# Editing a minibinder against a hemerythrin-like protein

The target is a hemerythrin-like domain-containing protein from Cytophagales, possibly a single domain of it. Its binding site spans several helices and nearby loops, mixing hydrophobic and charged side chains.

Target sequence: MKRHQSLIPFSKFHRSCLFLALIAKENAPDVKGYPTDLAGKIDYANSFYKQALQEHFAMESKLWNYVSSKSDLLKNIVMDLQIERNKLNDLFFALDQSRSAEILYELGDLFEKHVRKEERVLFQQIQKDLTEEELSEIPKLSA

Starting minibinder, 82 residues: MISIFFFFILFYQMFFERQLKRLRQLLAKYLKAISSGDGEDSSKAKATVSMLKSFIEDLMDIASDDDDDDDDDDDFEEEISQ

Predicted complex (target, then binder):
């Protein structure tokens, strides 16, 4: 799937998100370079959230605010994604507090669906609805 | 401030092209186990195959033509067997 240059940094980070989602799944296969035991997976998820994902979410919020003004369809997609993001933040907090396998599994499933919706629905619609000039503003949002 | 060195270390360890090759090799192992094996682990192996196929598809959907890509290899040859 072709990605506009301005969205590539977000898509590259989403690769890391998908790997977290994979190892979080119930009955996940052993993936070299990632924890394979429950405690290790929880520690990895907590570290990923605190060290990288919260900053990614902050940068994404700037993107979402910018594009949601460009069409009603984009506004609606962003609203749906914001609901999912709120749930993800709650799941990460609950995971850290409870260290529950069931929370980890739910997080994995939701995170995969969330990333898929961003890539297949939001980013596709951004590329459809925004002009090249509007797309070129996206890198400046993080400056 | 993002922890750039921590993020870089994680991202570097998860270098996309290398990890994609590892996942395809893992999938091939499970497929080979299904075709040559029998017994009850077949249903768990099939579920793992389904999960890996879906995950690889997701990764390919967000794969981009960025400049750090190398040419593809002729990988899908059957076994590399070493």
């Amino acid at each position: 799937m072709k990605r506009h240059q301005s969205l590539i940094p977000f898509s590259k980070f989403h690769r890391s998100c998908l790997f977290l989602a994979l190892i979080a799944k119930e009955n996940a296969p052993d993936v070299k370079g990632y924890p394979t035991d429950l405690a290790g997976k929880i520690d990895y998820a907590n570290s990923f959230y605190k060290q990288a994902l919260q900053e990614h979410f902050a940068m994404e919020s700037k993107l979402w605010n910018y594009v949601s003004s460009k069409s009603d369809l984009l506004k609606n997609i962003v609203m749906d994604l914001q609901i999912e993001r709120n749930k993800l933040n709650d799941l990460f907090f609950a995971l850290d507090q409870s260290r529950s396998a069931e929370i980890l599994y739910e997080l994995g499933d939701l995170f995969e669906k969330h990333v898929r919706k961003e890539e297949r629905v939001l980013f596709q619609q951004i590329q459809k609805d925004l002009t090249e000039e509007e797309l070129s503003e996206i890198p400046k949002l993080s400056a | 401030m993002i922890s750039i060195f921590f993020f870089f270390i994680l991202f570097y360890q998860m270098f996309f092209e290398r990890q994609l090759k590892r996942l395809r090799q893992l999938l091939a192992k499970y497929l080979k186990a299904i075709s040559s094996g029998d017994g009850e682990d077949s249903s768990k192996a099939k579920a793992t195959v389904s999960m890996l196929k879906s995950f690889i598809e997701d990764l390919m959907d967000i794969a981009s033509d960025d400049d750090d890509d190398d040419d593809d290899d002729d990988d899908f040859e059957e076994e590399i067997s070493q």

Every structure and outcome here comes from comparing computed predictions, and none is measured. Each step edits the working design, meaning the best binder so far.

1. Can you tell whether F11T with D68W improves or worsens binding? Neither; the prediction looks neutral, so the edits are dropped. Binder position 11, in helix 1, makes no lasting contact as Phe or Thr. The new loop residue Trp68 only grazes target Arg15, while binder Ile62 loses its contact with that arginine.

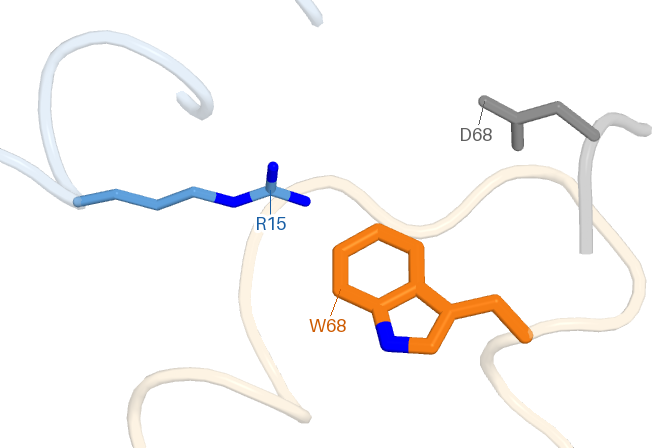
D68W near target Arg15, with the old binder laid onto the new pose, the old side chain gray, the new one orange and target residues blue. The close-ups each come from a single predicted structure, whose polar contacts are dashed; a bond that most other predictions lack is treated as absent in the text.

2. Does A63V with S64P leave binding unchanged? Yes, it is predicted to stay about the same, and neither edit is kept. In this binder loop, Val63 now rests on target Arg15 and Pro64 on target Ile8, where the old residues made only glancing contacts. Closer packing here seems to add little.

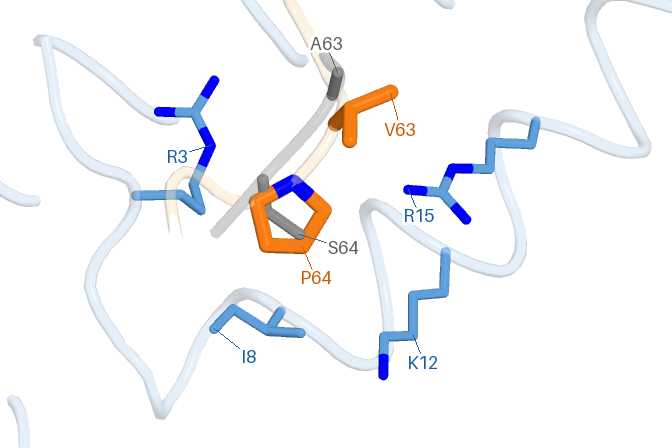
A63V and S64P with target Arg3, Ile8, Lys12 and Arg15.

3. What is the impact of R22V with F55L? Predicted binding strength is essentially unaffected, and the working design stands. In binder helix 2, Val22 only brushes target Lys32, which the longer arginine lay against. In helix 3, Leu55 keeps the contacts with target Leu18 and Leu22 but loses Phe19, so the binder's aromatic ring appears dispensable.

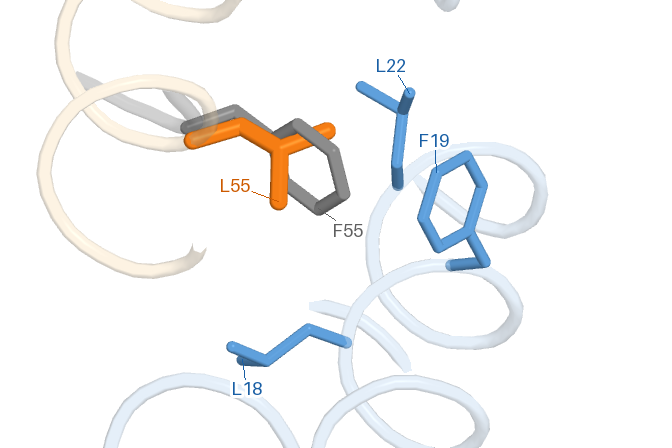
F55L with target Leu18, Phe19 and Leu22.

4. Good or bad for binding: F16Y with D61M? Neither, in the prediction, so both are set aside. Binder Tyr16, in helix 2, stays on target Arg15 and adds Phe19. Binder Met61, in helix 3, replaces a salt bridge to target Arg120 with packing, and helix 1 gains contacts. These gains may offset the lost charge pair.

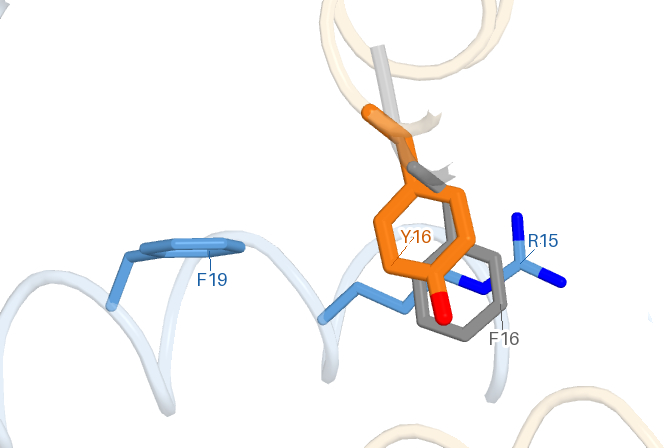
F16Y with target Arg15 and Phe19.

5. Does Q13D with F55T improve or worsen binding? It greatly improves predicted binding, and both edits enter the working design. Binder Gln13, in helix 2, had no stable partner, whereas Asp13 forms salt bridges with the positively charged target Lys12 and Arg15. Binder Phe55 lay against target Leu18, Phe19 and Leu22; the smaller Thr55 touches only Leu22. Binder Leu23, Tyr30 and Met51 gain contacts with target Leu22, Pro29 and Asn27, respectively. Charge pairing and a closer fit of the helices are both plausible causes, and this step cannot separate them.

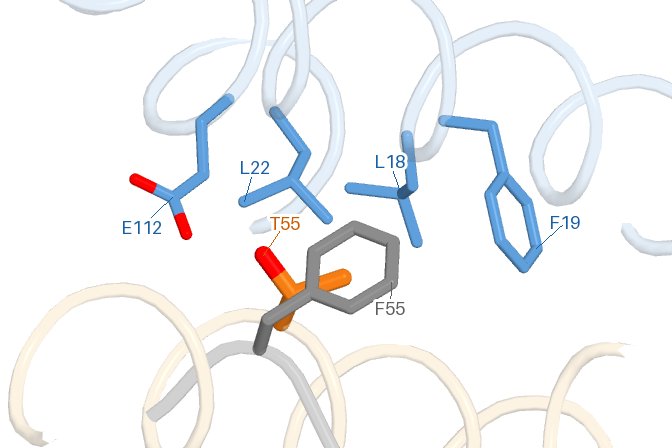
F55T with target Leu18, Phe19, Leu22 and Glu112.

6. Does M51N with D65N leave binding unchanged? Yes, modelled binding is much the same, and neither is retained. Binder Met51, in helix 3, lay along target Lys25, Asn27 and Ala28. Its replacement keeps Lys25 and hydrogen-bonds to the target backbone at Glu26 and Asn27. Binder loop position 65, previously unengaged, now pairs backbone to backbone with target Arg3. The pose shifts and helix 2 loses contacts, perhaps cancelling these gains.

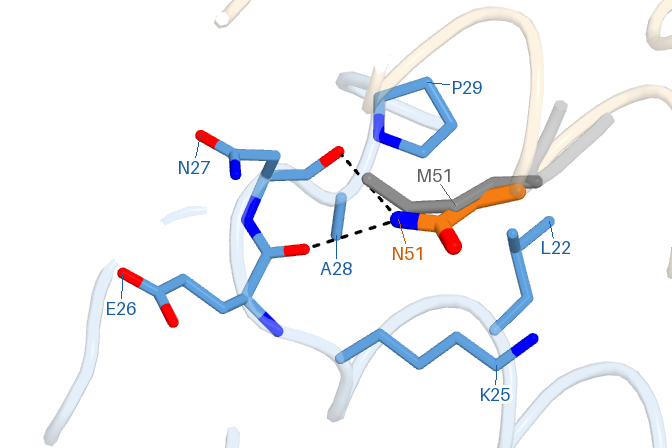
M51N with target Leu22 and the loop from Lys25 to Pro29.

7. How does F16Q with T55L affect binding strength? Predicted strength falls sharply, and the pair is rejected. Binder Gln16 still touches target Arg15 and Phe19, but without an aromatic face. Binder Leu55 reaches target Leu18 and Phe19 as well as Leu22, while binder Leu23 loses its contact with target Leu22. Bulk at 55 may hold the neighbouring helix away, though the lost ring at 16 could matter as much.

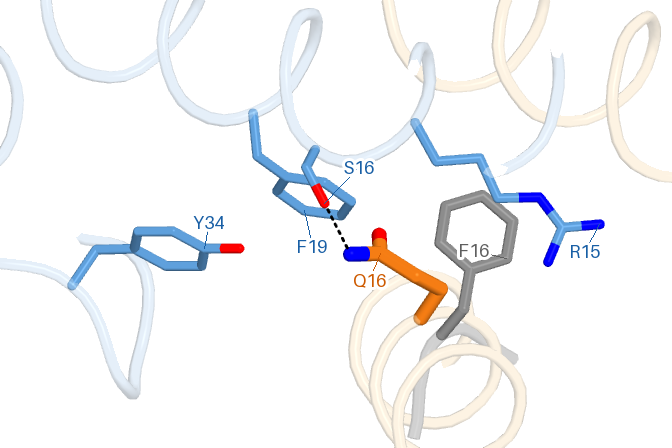
F16Q with target Arg15, Ser16, Phe19 and Tyr34.

8. Good or bad for binding: M51D with L52S? Very bad, as modelled, so both are discarded. Binder Asp51 gains hydrogen bonds to target Lys25 and Asn27 but loses Ala28, and binder Ser52 remains against target Pro29, as the leucine was. The pose shifts, breaking the hydrogen bond from binder Ser54 to target Arg116 and the salt bridge from binder Asp61 to target Arg120. The hydrophobic pair may help seat helix 3.

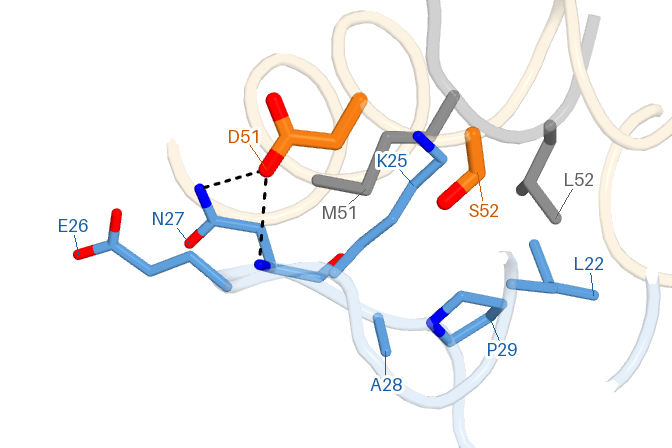
M51D and L52S with target Leu22 and the loop from Lys25 to Pro29.

9. Can you tell whether Q19E improves or worsens binding? It improves predicted binding and is carried forward. Binder Glu19, in helix 2, stays against target Phe19 but gives up glutamine's hydrogen bond to the backbone of target Lys32. Helix 2 sheds some packing, while helix 1 gains contacts with target Phe13, Gln51 and Glu55. A negative charge may suit the nearby lysine, although no salt bridge appears.

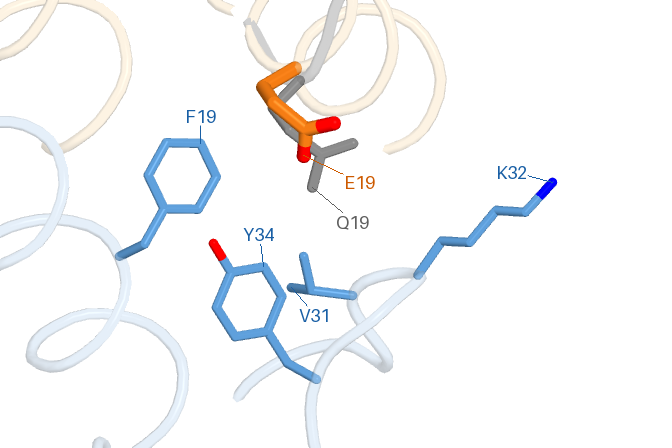
Q19E with target Phe19, Val31, Lys32 and Tyr34.

10. Does S64M leave binding unchanged? Yes, computed binding hardly moves, and serine stays. Binder Ser64 skimmed target Met1 and Lys2, whereas methionine settles against target Ile8. As with proline earlier, reaching that isoleucine from the loop brings no evident benefit.

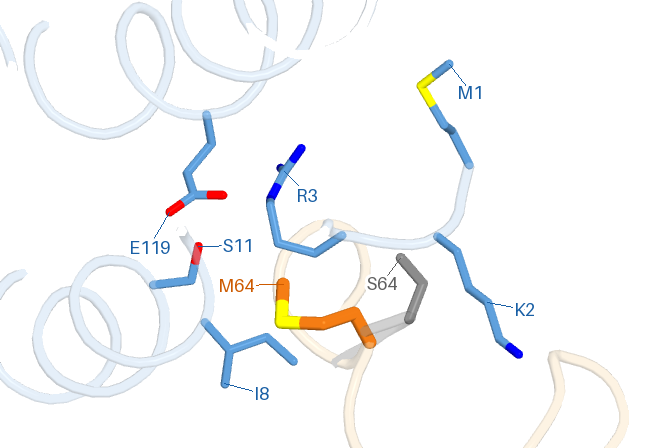
S64M with target residues including Met1, Lys2 and Ile8.

11. What does E57T do to binding strength? It is predicted to have little effect and is not kept. Binder position 57, in helix 3, only grazes target Arg120 as either residue, so there is no salt bridge to lose. Binder Asp58 stops touching target Glu112 at no apparent cost.

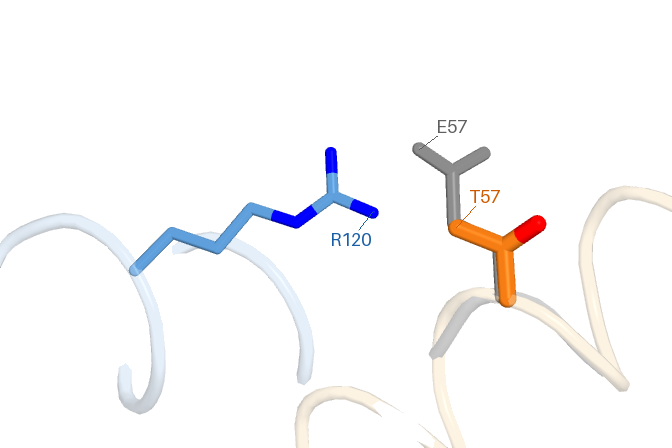
E57T with target Arg120.

12. Good or bad for binding: E77V? Neither, by prediction, and the working design stands. Binder position 77, in helix 4, has no persistent target contact as Glu or Val, which probably explains why removing its charge matters little.

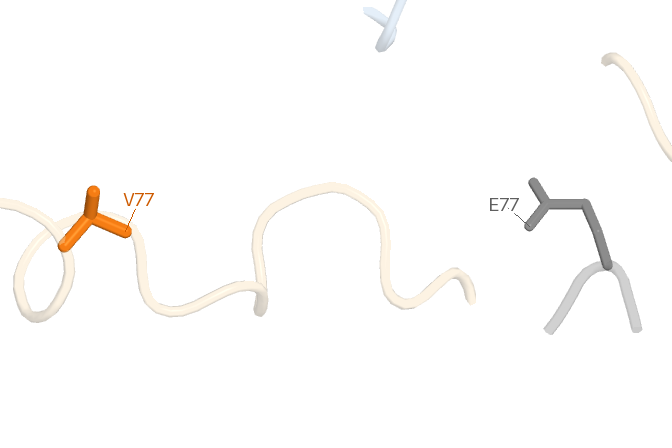
E77V, with the old binder laid onto the new pose and no target residue close enough to draw.

13. Does F16H with I62V improve or worsen binding? It worsens predicted binding, and both are dropped. Binder His16 keeps the contact with target Arg15. In helix 3, the shorter Val62 holds target Arg15 and Glu119 but loses Ser11 and His14, and helix 1 also loses contacts. Either the more polar ring or the reduced packing could be responsible.

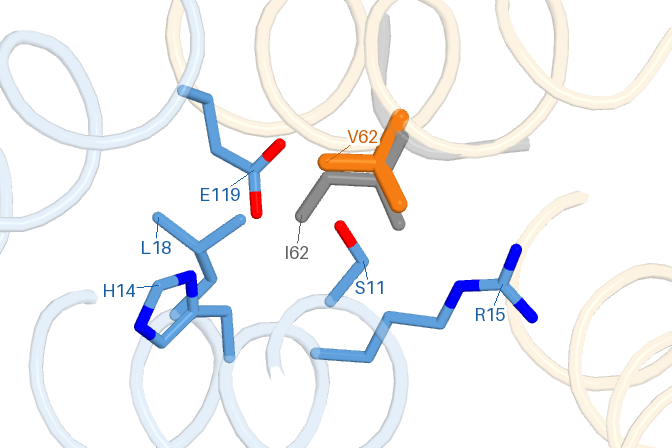
I62V with target Ser11, His14, Arg15, Leu18 and Glu119.

14. Does L23V with E77K leave binding unchanged? No, predicted binding drops steeply, and the pair is rejected. Binder Val23, in helix 2, still meets target Phe19, and position 77 remains unengaged. However, binder Tyr12 loses target Phe19 and Tyr34, and binder Thr48 loses its hydrogen bond to target Asn27. The likelier cause is L23V, since valine is shorter and less suited to helices than leucine, but it is not tested alone.

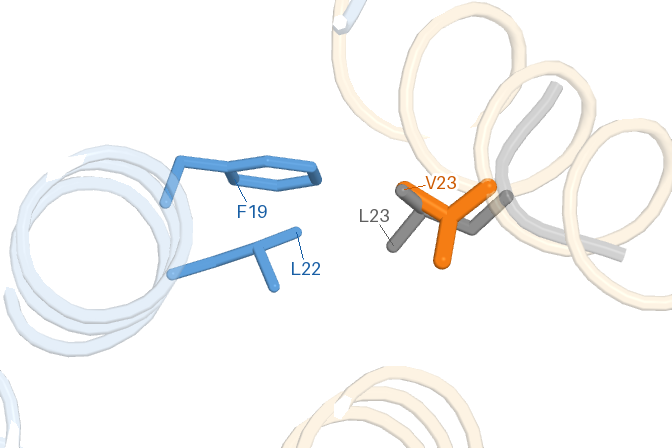
L23V with target Phe19 and Leu22.

15. What is the impact of E77R? Modelled binding strength is about the same, so glutamate stays. Neither side chain holds a target contact. Tolerance of a positive charge here strengthens the suspicion that L23V drove the previous loss.

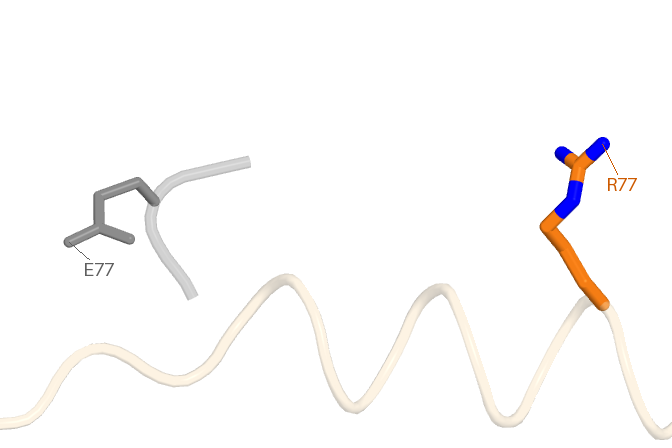
E77R, with the old binder laid onto the new pose and no target residue within drawing range.

16. Good or bad for binding: Y12D with D68L? Good, in the prediction, and both join the working design. Binder Tyr12, in a loop, lay against target Arg15, Ser16 and Phe19 and hydrogen-bonded to Tyr34; aspartate merely brushes Arg15. Binder position 68 loses a faint contact with target Lys2. In helix 1, Phe5 loses contacts, but Phe6 gains target Tyr34 and Tyr44, and the backbone of binder Phe7 bonds to target Ser16. Removing the tyrosine may make room for that helix, though neither edit is isolated.

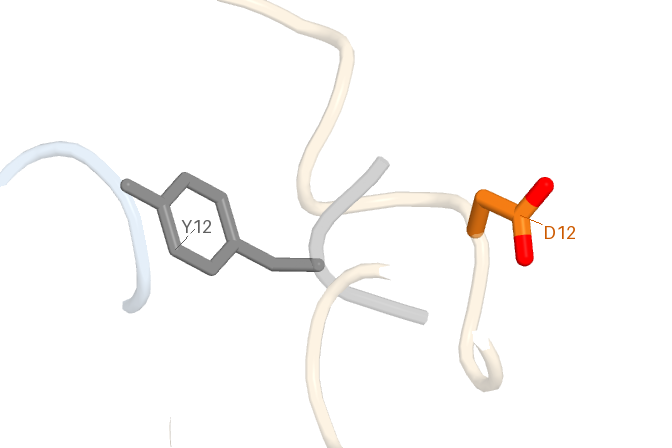
Y12D, with the old binder laid onto the new pose and no target residue near enough to show.

17. Can you tell whether I62A improves or worsens binding? Neither; it is predicted to be neutral and is not kept. Binder Ile62 touched target Ser11, His14, Arg15 and Glu119. Alanine instead hydrogen-bonds through its backbone to that arginine, while binder Leu52 gains target Leu22. Tolerance of so small a residue hints that F16H mattered in step 13, although the working design has since changed.

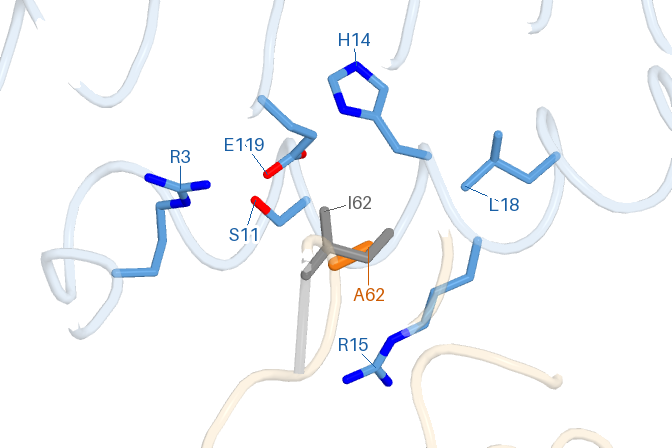
I62A with target residues including Ser11, His14, Arg15 and Glu119.

18. Does R22A leave binding unchanged? No, predicted binding goes down, so arginine stays. Binder Arg22 sat near target Lys32, a like charge, and alanine makes no lasting contact. Removing that repulsion might seem helpful, yet the pose shifts and binder Phe6 and Phe7 lose the contacts gained in step 16. The local contacts do not explain this, especially as valine was tolerated here in step 3.

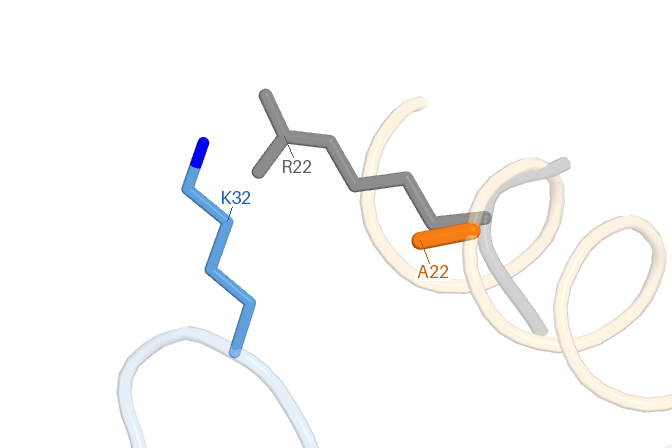
R22A with target Lys32.

19. How does L59M with I62A affect binding strength? Predicted strength decreases greatly, and both are rejected. Binder Met59, in helix 3, keeps target Leu18 and Phe19 but loses Arg15. Binder Ala62 touches target Ser11 and Glu119 and bonds through its backbone to Arg15, while helix 1 loses contacts with target Tyr34, Tyr44 and Gln51. Since I62A alone was neutral, the loss points to L59M, by itself or in combination. Branched leucine may fit this patch better than flexible methionine.

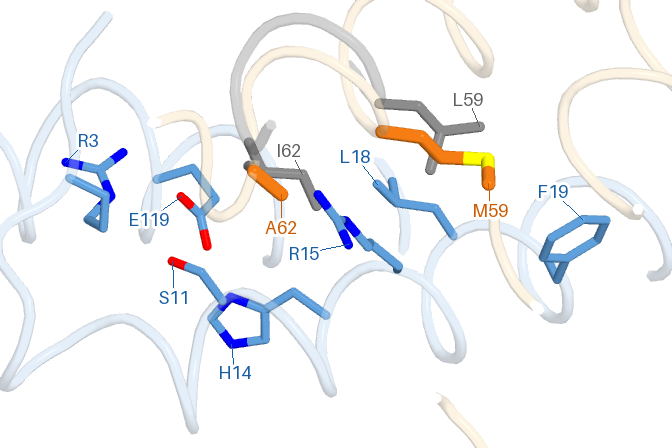
L59M and I62A with target residues including Ser11, Arg15, Leu18, Phe19 and Glu119.

The best design overall comes from step 16. It carries Y12D, Q13D, Q19E, F55T and D68L, has a confidently modelled interface, and is predicted to bind far better than the start.

Final sequence: MISIFFFFILFDDMFFERELKRLRQLLAKYLKAISSGDGEDSSKAKATVSMLKSTIEDLMDIASDDDLDDDDDDDFEEEISQ

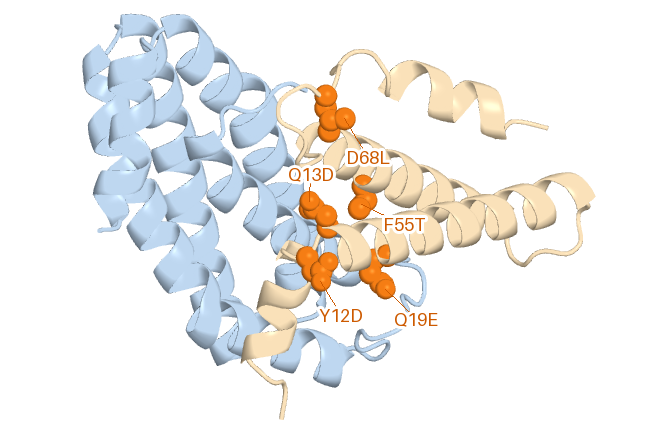
The whole final complex, with the target pale blue, the binder pale orange and side chains that differ from the start as orange spheres.

Against this target, the predictions favor a hydrophobic centre bordered by acidic side chains. Binder Leu23 and Leu59 cover the target patch of Leu18, Phe19 and Leu22, alongside a small threonine at binder position 55 and glutamate at 19. Binder Phe16 rests on target Arg15, binder Met51 and Leu52 meet the target loop from Lys25 to Pro29, and the phenylalanines of helix 1 reach target Phe13, Tyr34 and Tyr44. Around them, binder Asp13 pairs with target Lys12 and Arg15, binder Asp58 with target Arg116 and Arg120, and binder Asp61 with target Arg120.

The predictions also favor aspartate over tyrosine at binder position 12 and arginine over alanine at 22. They argue against shortening Leu23, placing methionine at 59, making 51 and 52 polar together, or combining a polar residue at 16 with bulk at 55, though most of this evidence comes from paired edits. The substitutions tried at binder positions 57, 63 to 65 and 77 offer no predicted gain.